# A two-helix minibinder against a Pseudomonadota heme-binding protein

The surface the binder covered on this heme-binding protein from Pseudomonadota ran from a polar loop, across a largely nonpolar stretch, to an aromatic patch bordered by arginines. The 69-residue binder laid two helices along it.

Target sequence: MKPALTLDDAKKLMAVAEEEARRNKWEVVIAILNDGGRIVAVHRMDGARPGNDQIAIAKATTSAMTCRPSVVWERWIEGRHKAYATFPFIAAQGGLPIIIDGDLIGAIGVSGVKSSEDEQIAMAAISAVFPDAKTCREGEENDAQSF

Starting binder: SMIEARIAELERELDRLFRKATREFQQYLQLNKANADERVLRRQRRKIKRTVEQMEDVAAQIKALKALL

Predicted structure:
């Protein structure tokens, strides 16, 4: 299958992500990147706090570059590598890669509420728009042994 | 203590790989800021991914050895 993320794909992801956020009364920024890590779309919901756009983009960038949920880096830094607190990746939950047939097609990052809730929004969008995609979350193609 | 020595060696390798990934990501940010070709950005991204996979392999070895303690 063709793994290129299109603008239309990004619009569908945004619609679902915003619906999930609205259903929970959460106000967030949602960022969608392509497979090269370039921005396709960024949506700031009304009421989202300043700075959440930069954070959402950074979480998506971390996920695109590592092909892992951004929470993996948070756990890694908190667990056994505290000396790496100056890590240039965003080490905070809320970013997910979108992987189809082993290929990264893009990434989504969310910021504005609790980091687990940010990730919930991202996962809801991916699950609805790309039901066969992998995100390397627990219970998928992940390797929890690595972290 | 032989197991502990091997774990310490692998922890140093993980640190080396972490610093390598950090440099590669910083290079990606500079390339992106400079509006590099998409092919260049994807190549750099693949470098980072490979380094992350190496880190995961080393981390898995550490975990396996710690389970023997």
């Amino acid at each position: 299958m063709k793994p290129a993320l299109t603008l239309d794909d990004a619009k569908k992801l945004m619609a679902v992500a915003e619906e999930e956020a609205r259903r929970n009364k959460w106000e967030v920024v949602i960022a969608i990147l392509n497979d090269g890590g370039r921005i396709v779309a960024v949506h700031r919901m009304d009421g989202a706090r300043p700075g959440n756009d930069q954070i959402a983009i950074a979480k998506a960038t971390t996920s695109a570059m590592t092909c892992r949920p951004s929470v993996v880096w948070e756990r890694w830094i908190e667990g056994r590598h505290k000396a790496y607190a100056t890590f240039p990746f965003i080490a905070a939950q809320g970013g997910l890669p979108i992987i189809i047939d082993g290929d990264l097609i893009g990434a989504i990052g969310v910021s504005g509420v609790k980091s687990s809730e940010d990730e919930q929004i991202a996962m809801a969008a991916i699950s609805a728009v790309f039901p066969d995609a992998k995100t390397c979350r627990e219970g998928e193609e992940n390797d929890a042994q690595s972290f | 203590s032989m197991i502990e020595a091997r774990i310490a060696e692998l922890e140093r390798e993980l640190d080396r790989l972490f610093r390598k990934a950090t440099r590669e990501f910083q290079q990606y940010l500079q390339l992106n800021k400079a509006n590099a070709d998409e092919r260049v950005l994807r190549r750099q991204r693949r470098k980072i991914k490979r380094t992350v996979e190496q880190m995961e392999d080393v981390a898995a070895q550490i975990k396996a050895l710690k389970a023997l303690l």

The target's polar loop spanned Asn34 to Arg38, Met65 lay in the middle stretch, and Trp73, Trp76, Tyr84 and Phe87 formed the aromatic patch. All structures and binding outcomes here were estimated by computation, and none was measured. Each design was built from and compared with the reference, the best design up to that point.

## 1. Arg45Ala

Arg45Ala, in the binder's second helix, was predicted to impair binding severely. The arginine had hydrogen-bonded to the backbone of target Asp35 while lying against Ala64, Met65 and Leu104. Alanine has neither the reach nor a side-chain donor for this, which may explain why no reliable complex emerged.

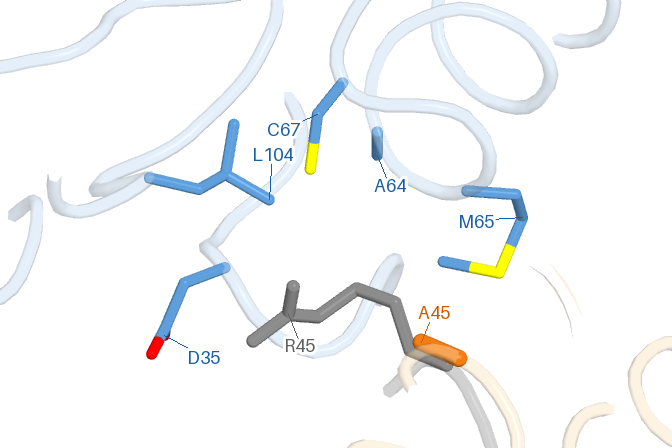
Binder Arg45Ala near target Asp35, Ala64, Met65 and Leu104, with the old side chain gray, the new one orange and target residues blue. Each close-up shows one of several predicted models, with close polar atoms joined by dashes; the text goes by what most predictions agree on, which may be fewer bonds.

## 2. Ile48Lys and Ala59Thr

Together, these second-helix changes were predicted to impair binding greatly, and the binder's placement became uncertain. Ile48 had rested on target Met65, while Ala59 only grazed Gln145 and Ser146. Putting a charge against methionine seems the likelier cause, although neither change was tried alone.

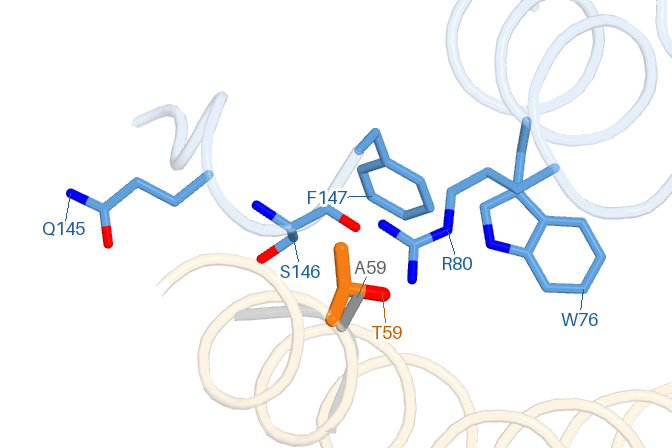
Ala59Thr, overlaid on the earlier design's pose, near target Trp76, Gln145, Ser146 and Phe147.

## 3. Arg45Gln

Arg45Gln was predicted to impair binding, again without a dependable pose. Glutamine can donate hydrogen bonds, but it is shorter and neutral, and probably could not both reach the target's Asp35 backbone and cover the neighboring nonpolar residues.

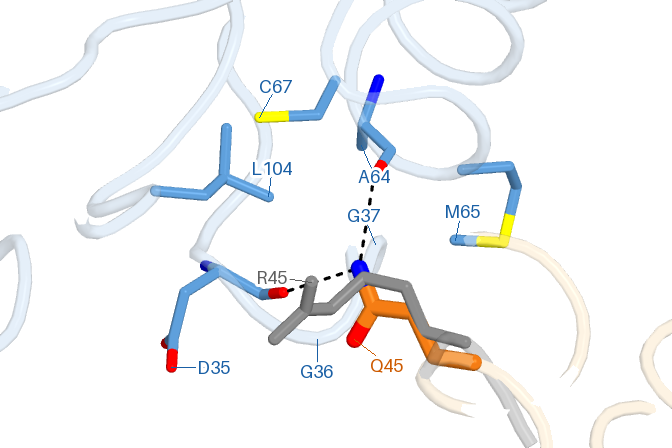
Arg45Gln beside target Asp35, Ala64, Met65 and Leu104.

## 4. Phe18Ile and Glu38Pro

A large predicted impairment followed Phe18Ile, in the first helix, with Glu38Pro, in the second. Phe18 had sat in the target's aromatic patch, and binder Glu38 had formed a hydrogen bond with target Asn34 and a salt bridge with target Arg38. Losing either the ring or the carboxylate could explain the poorly defined complex.

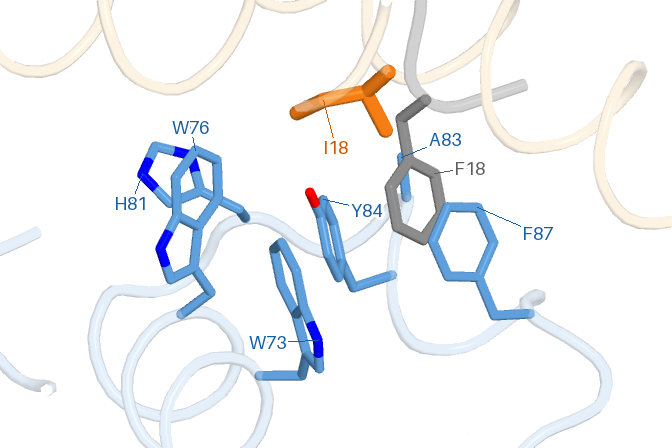
Phe18Ile among target Trp73, Trp76, Tyr84 and Phe87.

## 5. Tyr28Trp and Lys33Ala

Tyr28Trp with Lys33Ala, both in the first helix, was predicted to improve binding, and this design became the reference. Tyr28 had hydrogen-bonded to the backbone of target Gly36 and Gly37. Tryptophan kept the Gly36 bond and the packing on Met65, and now lay against Gly37, though binder Phe18 lost touch with target Trp73.

A broad ring plausibly suits the exposed backbone at glycines. Position 33 made no lasting target contact either way, but alanine favors helices and may have contributed.

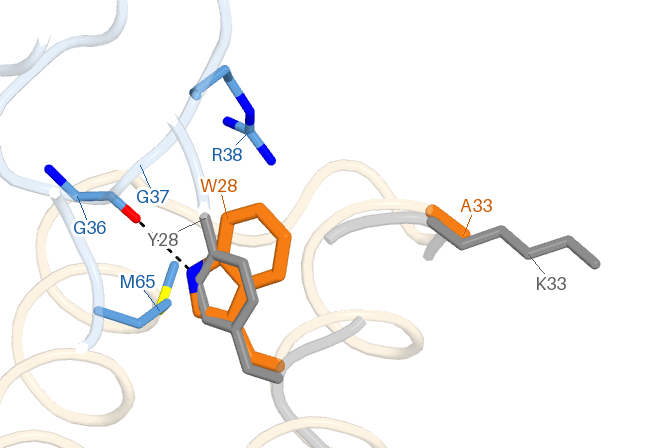
The Tyr28Trp and Lys33Ala design, with target Gly36, Gly37, Arg38 and Met65.

## 6. Phe18Tyr

Phe18Tyr left predicted binding essentially unchanged and was not kept. The ring still lay against target Tyr84 and Phe87, and the residue added hydrogen bonds to the backbone of Ala83, Tyr84 and Phe87. Binder Val52, however, lost contact with target Trp73. The new bonds may only have repaid the cost of taking a hydroxyl out of water.

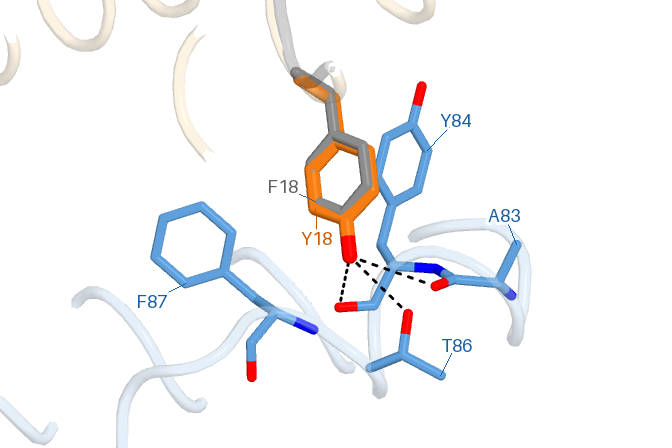
Phe18Tyr beside target Ala83, Tyr84, Thr86 and Phe87.

## 7. Asn32Gly

Asn32Gly, late in the first helix, was predicted to impair binding sharply. Asparagine had hydrogen-bonded to target Arg38. Glycine removes that side chain and tends to loosen helices, and either effect could explain why the binder found no convincing pose.

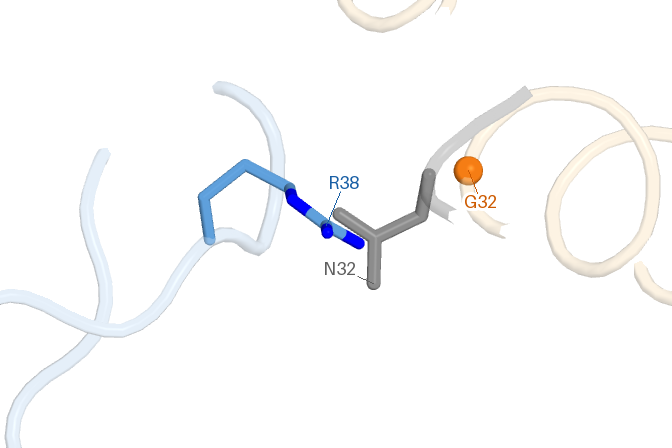
Asn32Gly next to target Arg38.

## 8. Phe25Ser

Phe25Ser, in the first helix, was predicted to improve binding greatly and gave the new reference. Phenylalanine had touched target Thr61, Met65, Pro88 and Phe89, whereas serine met only Pro88 and Phe89. Binder Trp28 now reached target Thr61 and Phe89, and binder Phe18 regained Trp73.

The smaller residue apparently let the tryptophan, about a turn along the helix, settle into the vacated space. That seemed to outweigh losing binder Asp15's hydrogen bond to target Tyr84 and binder Thr22's contact with Pro88.

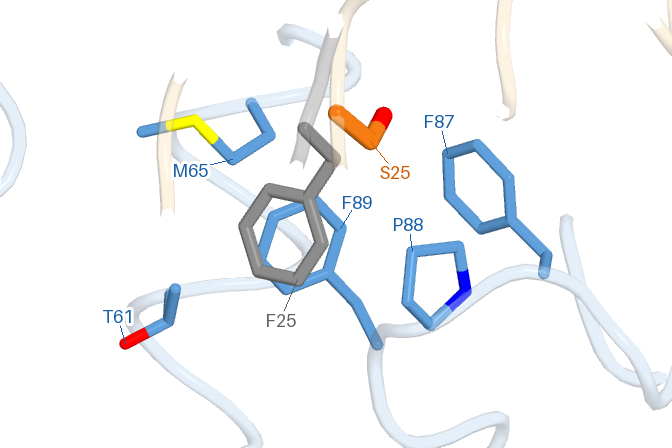
Phe25Ser near target Thr61, Met65, Pro88 and Phe89.

## 9. Phe18Tyr with Ser25 in place

On this reference, Phe18Tyr was predicted to impair binding heavily. Tyrosine kept the packing on target Trp73, Tyr84 and Phe87 and bonded to the Tyr84 backbone, while binder Trp28 slipped off target Thr61. Such modest shifts hardly explain the size of the loss, but the hydroxyl's effect appeared to depend on the surrounding sequence.

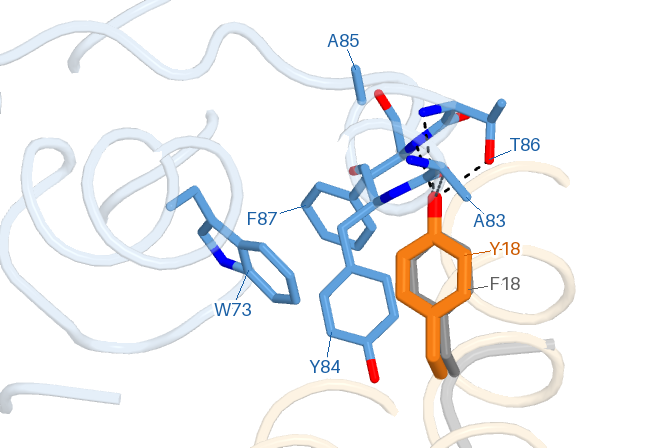
Phe18Tyr among target Trp73, Tyr84 and Phe87.

## 10. Glu11Ser and Glu56Met

Combining Glu11Ser, in the first helix, with Glu56Met, in the second, was predicted to impair binding. Serine gave up a salt bridge to target Arg80. Methionine traded salt bridges with target Arg68 and Arg137 for packing on Trp73 and Trp76, while still touching Arg68. Binder Glu53 picked up a salt bridge to Arg137, but the net loss of acids facing arginines probably mattered more.

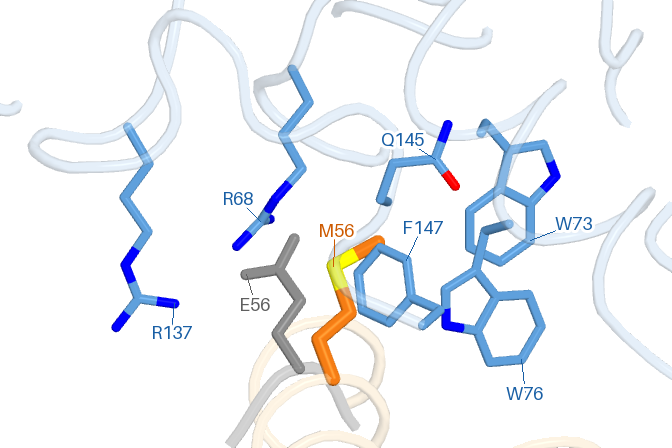
Glu56Met near target Arg68, Trp73, Trp76 and Arg137.

## 11. Leu29Phe and Arg45Lys

Predicted binding was badly impaired by Leu29Phe with Arg45Lys, and no trustworthy pose remained. Leu29, in the first helix, had fitted against target Pro88 and Phe89, where a ring might crowd. Lysine might also fail to reproduce arginine's bond to the target's Asp35 backbone. This design could not separate those possibilities.

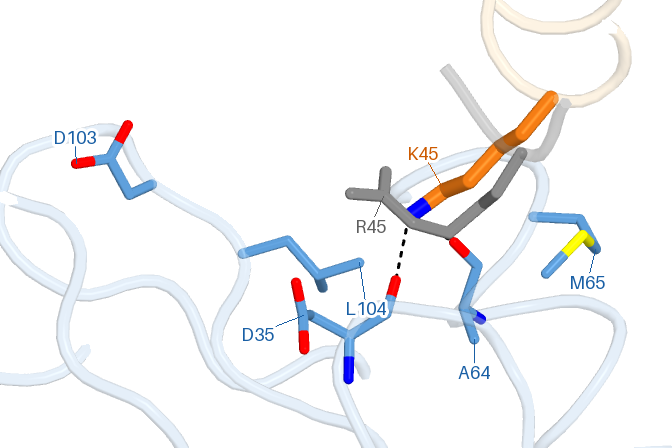
Arg45Lys near target Asp35, Ala64, Met65 and Leu104.

## 12. Arg45Lys

Arg45Lys alone was also predicted to impair binding severely, leaving the complex unresolved, so it could account for the preceding result. Positive charge was evidently insufficient. The site, between the target's Asp35 backbone and Ala64, Met65 and Leu104, seems to need arginine's length and flat, hydrogen-bonding guanidinium group.

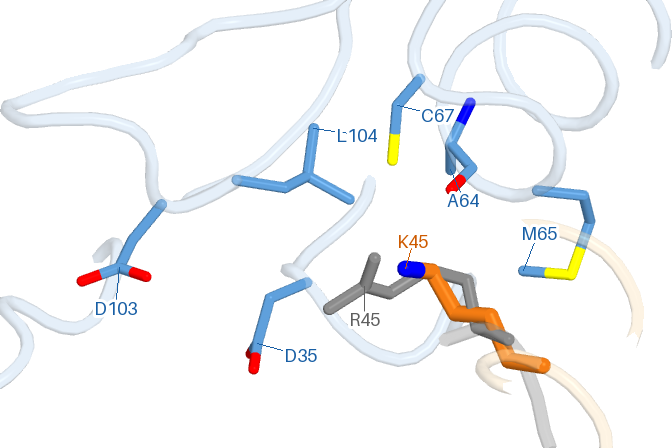
Arg45Lys with target Asp35, Met65, Cys67 and Leu104.

## 13. Glu56Trp

Glu56Trp was predicted to impair binding. The indole spread over target Arg68, Val72, Trp73, Trp76 and Phe147, but glutamate's salt bridges to Arg68 and Arg137 were gone. Although binder Glu53 again paired with Arg137, the added nonpolar contact apparently could not replace an acid in this basic spot.

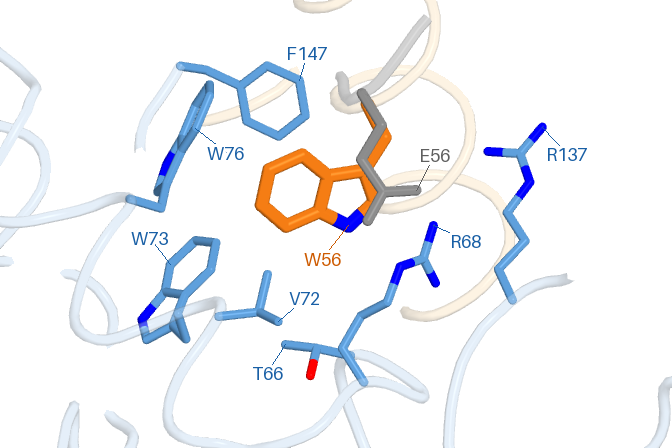
Glu56Trp among target Arg68, Val72, Trp73, Trp76, Arg137 and Phe147.

## 14. Glu56Trp and Lys63His

Pairing Glu56Trp with Lys63His, further along the second helix, was likewise predicted to impair binding. Tryptophan again replaced salt bridges with packing, this time missing target Trp73, and binder Leu14 came away from target Arg80. Histidine, like lysine, merely brushed target Ser146 and offered no evident compensation.

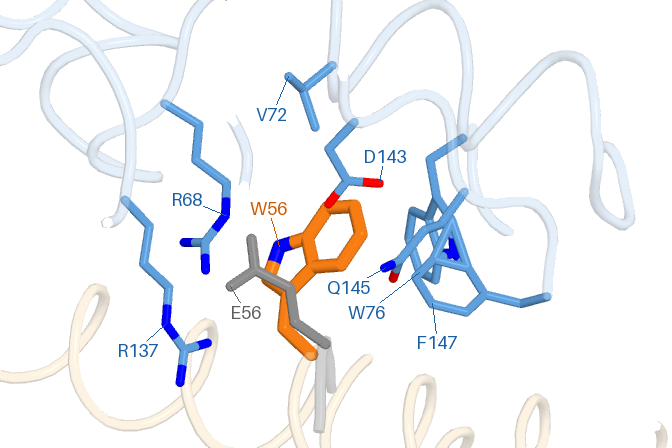
Glu56Trp near target Arg68, Val72, Trp76 and Phe147.

## 15. Arg45Trp

With Arg45Trp, the predicted impairment was large and the binder could not be placed reliably. Tryptophan offers bulk and a hydrogen-bond donor, but its rigid rings probably could not follow arginine's path past target Ala64, Met65 and Leu104 to the Asp35 backbone.

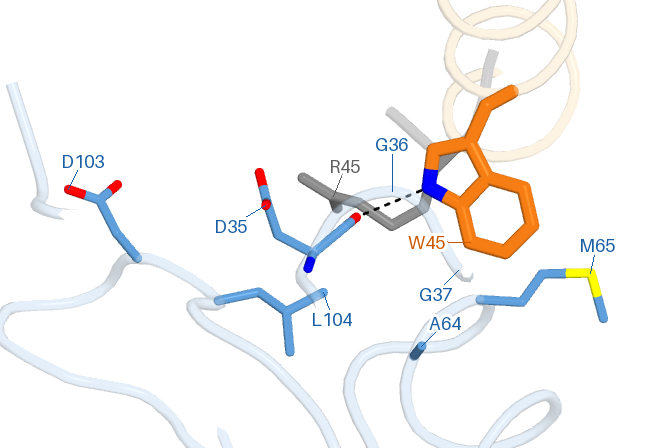
Arg45Trp beside target Asp35, Ala64, Met65 and Leu104.

## 16. Glu11Asp and Glu56Asp

Glu11Asp with Glu56Asp was predicted to impair binding greatly. The salt bridges survived, from Asp11 to target Arg80 and from Asp56 to Arg68 and Arg137. However, position 56 shifted its packing from Arg68 to Arg137, binder Trp28 left target Thr61, and binder Glu53 lost a backbone hydrogen bond to Arg137. Aspartate's shorter reach and weaker helix preference may have strained the fit, at either position or both.

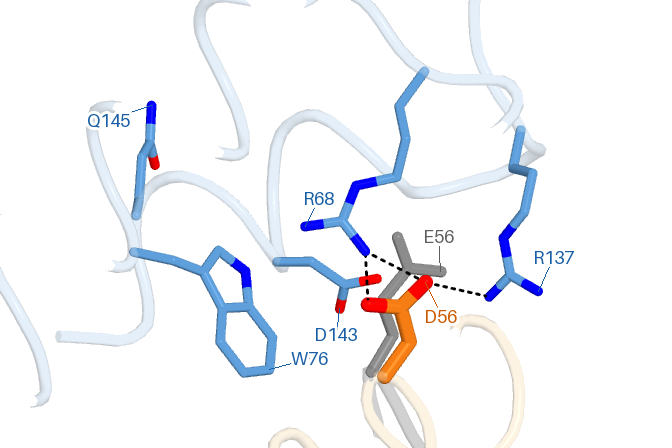
Glu56Asp near target Arg68, Trp76 and Arg137.

## 17. Phe18Leu and Glu56Leu

These changes to leucine were predicted to impair binding strongly. Leu18 touched target Ala83 and Tyr84 but lost Trp73 and Phe87. Leu56 lay against target Arg68 and Phe147, with no means of forming salt bridges. Poorer filling of the aromatic patch and the missing charge may both have contributed.

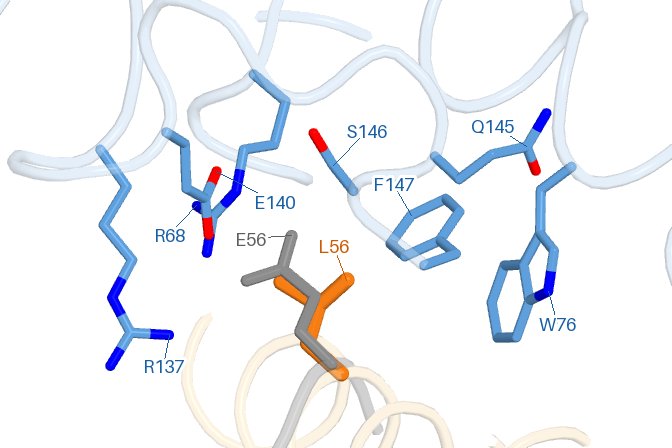
Glu56Leu near target Arg68, Arg137 and Phe147.

## 18. Ile62Glu

Ile62Glu, in the second helix, was predicted to improve binding and was carried forward as the reference. Isoleucine had scarcely reached target Arg80, whereas glutamate formed a salt bridge with it. An unfavorable approach between binder Lys66 and that arginine also disappeared. Better charge matching probably explains the gain, despite binder Glu56 losing its packing on target Arg68.

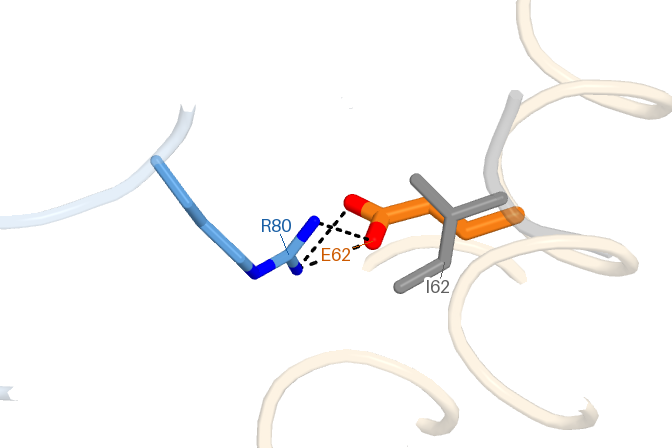
Ile62Glu facing target Arg80.

## 19. Phe18Tyr with Ser25 and Glu62 in place

Here Phe18Tyr was predicted to impair binding, and the reference stood. Tyrosine kept the aromatic contacts and hydrogen-bonded to the target's Thr86 and to the backbone of Tyr84, Thr86 and Phe87. Meanwhile binder Val52 lost target Trp73, and binder Met55 lost Tyr84. In every setting tried, the hydroxyl found partners while packing was lost elsewhere, suggesting that accommodating it disturbed the fit.

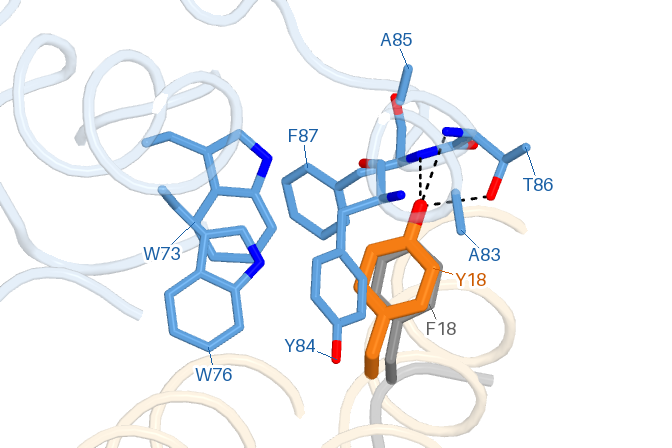
Phe18Tyr among target Trp73, Tyr84, Thr86 and Phe87.

## What the predictions favor on this surface

The best design came from design 18 and carried Phe25Ser, Tyr28Trp, Lys33Ala and Ile62Glu. It had a confidently modelled interface and was predicted to bind far better than the starting binder.

Final binder: SMIEARIAELERELDRLFRKATRESQQWLQLNAANADERVLRRQRRKIKRTVEQMEDVAAQEKALKALL

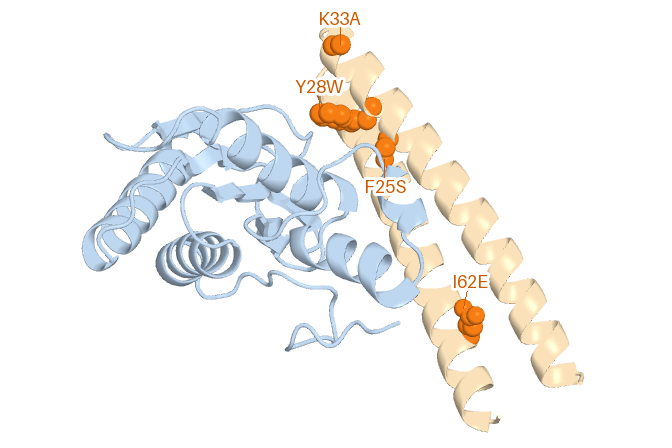
The final complex, with the target pale blue, the binder pale orange and the side chains that differ from the start as orange spheres.

At the target's polar loop, the predictions favored arginine at binder position 45, linking the Asp35 backbone to the nonpolar surface around Met65. They also favored keeping binder Asn32 against target Arg38, which binder Glu38 engaged too. In the middle, they favored a small residue at position 25 beside tryptophan at 28, with nonpolar Ile48 retained on target Met65. The aromatic patch was best served by phenylalanine at 18, and the bordering arginines by glutamates: binder Glu56 for target Arg68 and Arg137, and binder Glu62 for Arg80.

The predictions argued against replacing binder Arg45, even with lysine, restoring bulk at 25 beside Trp28, adding a hydroxyl at 18, or trading the acid at 56 for nonpolar contact. Smaller aliphatic residues at 18, lysine at 48, proline at 38 and aspartates at 11 and 56 also looked unfavorable, though each was tried only alongside another change.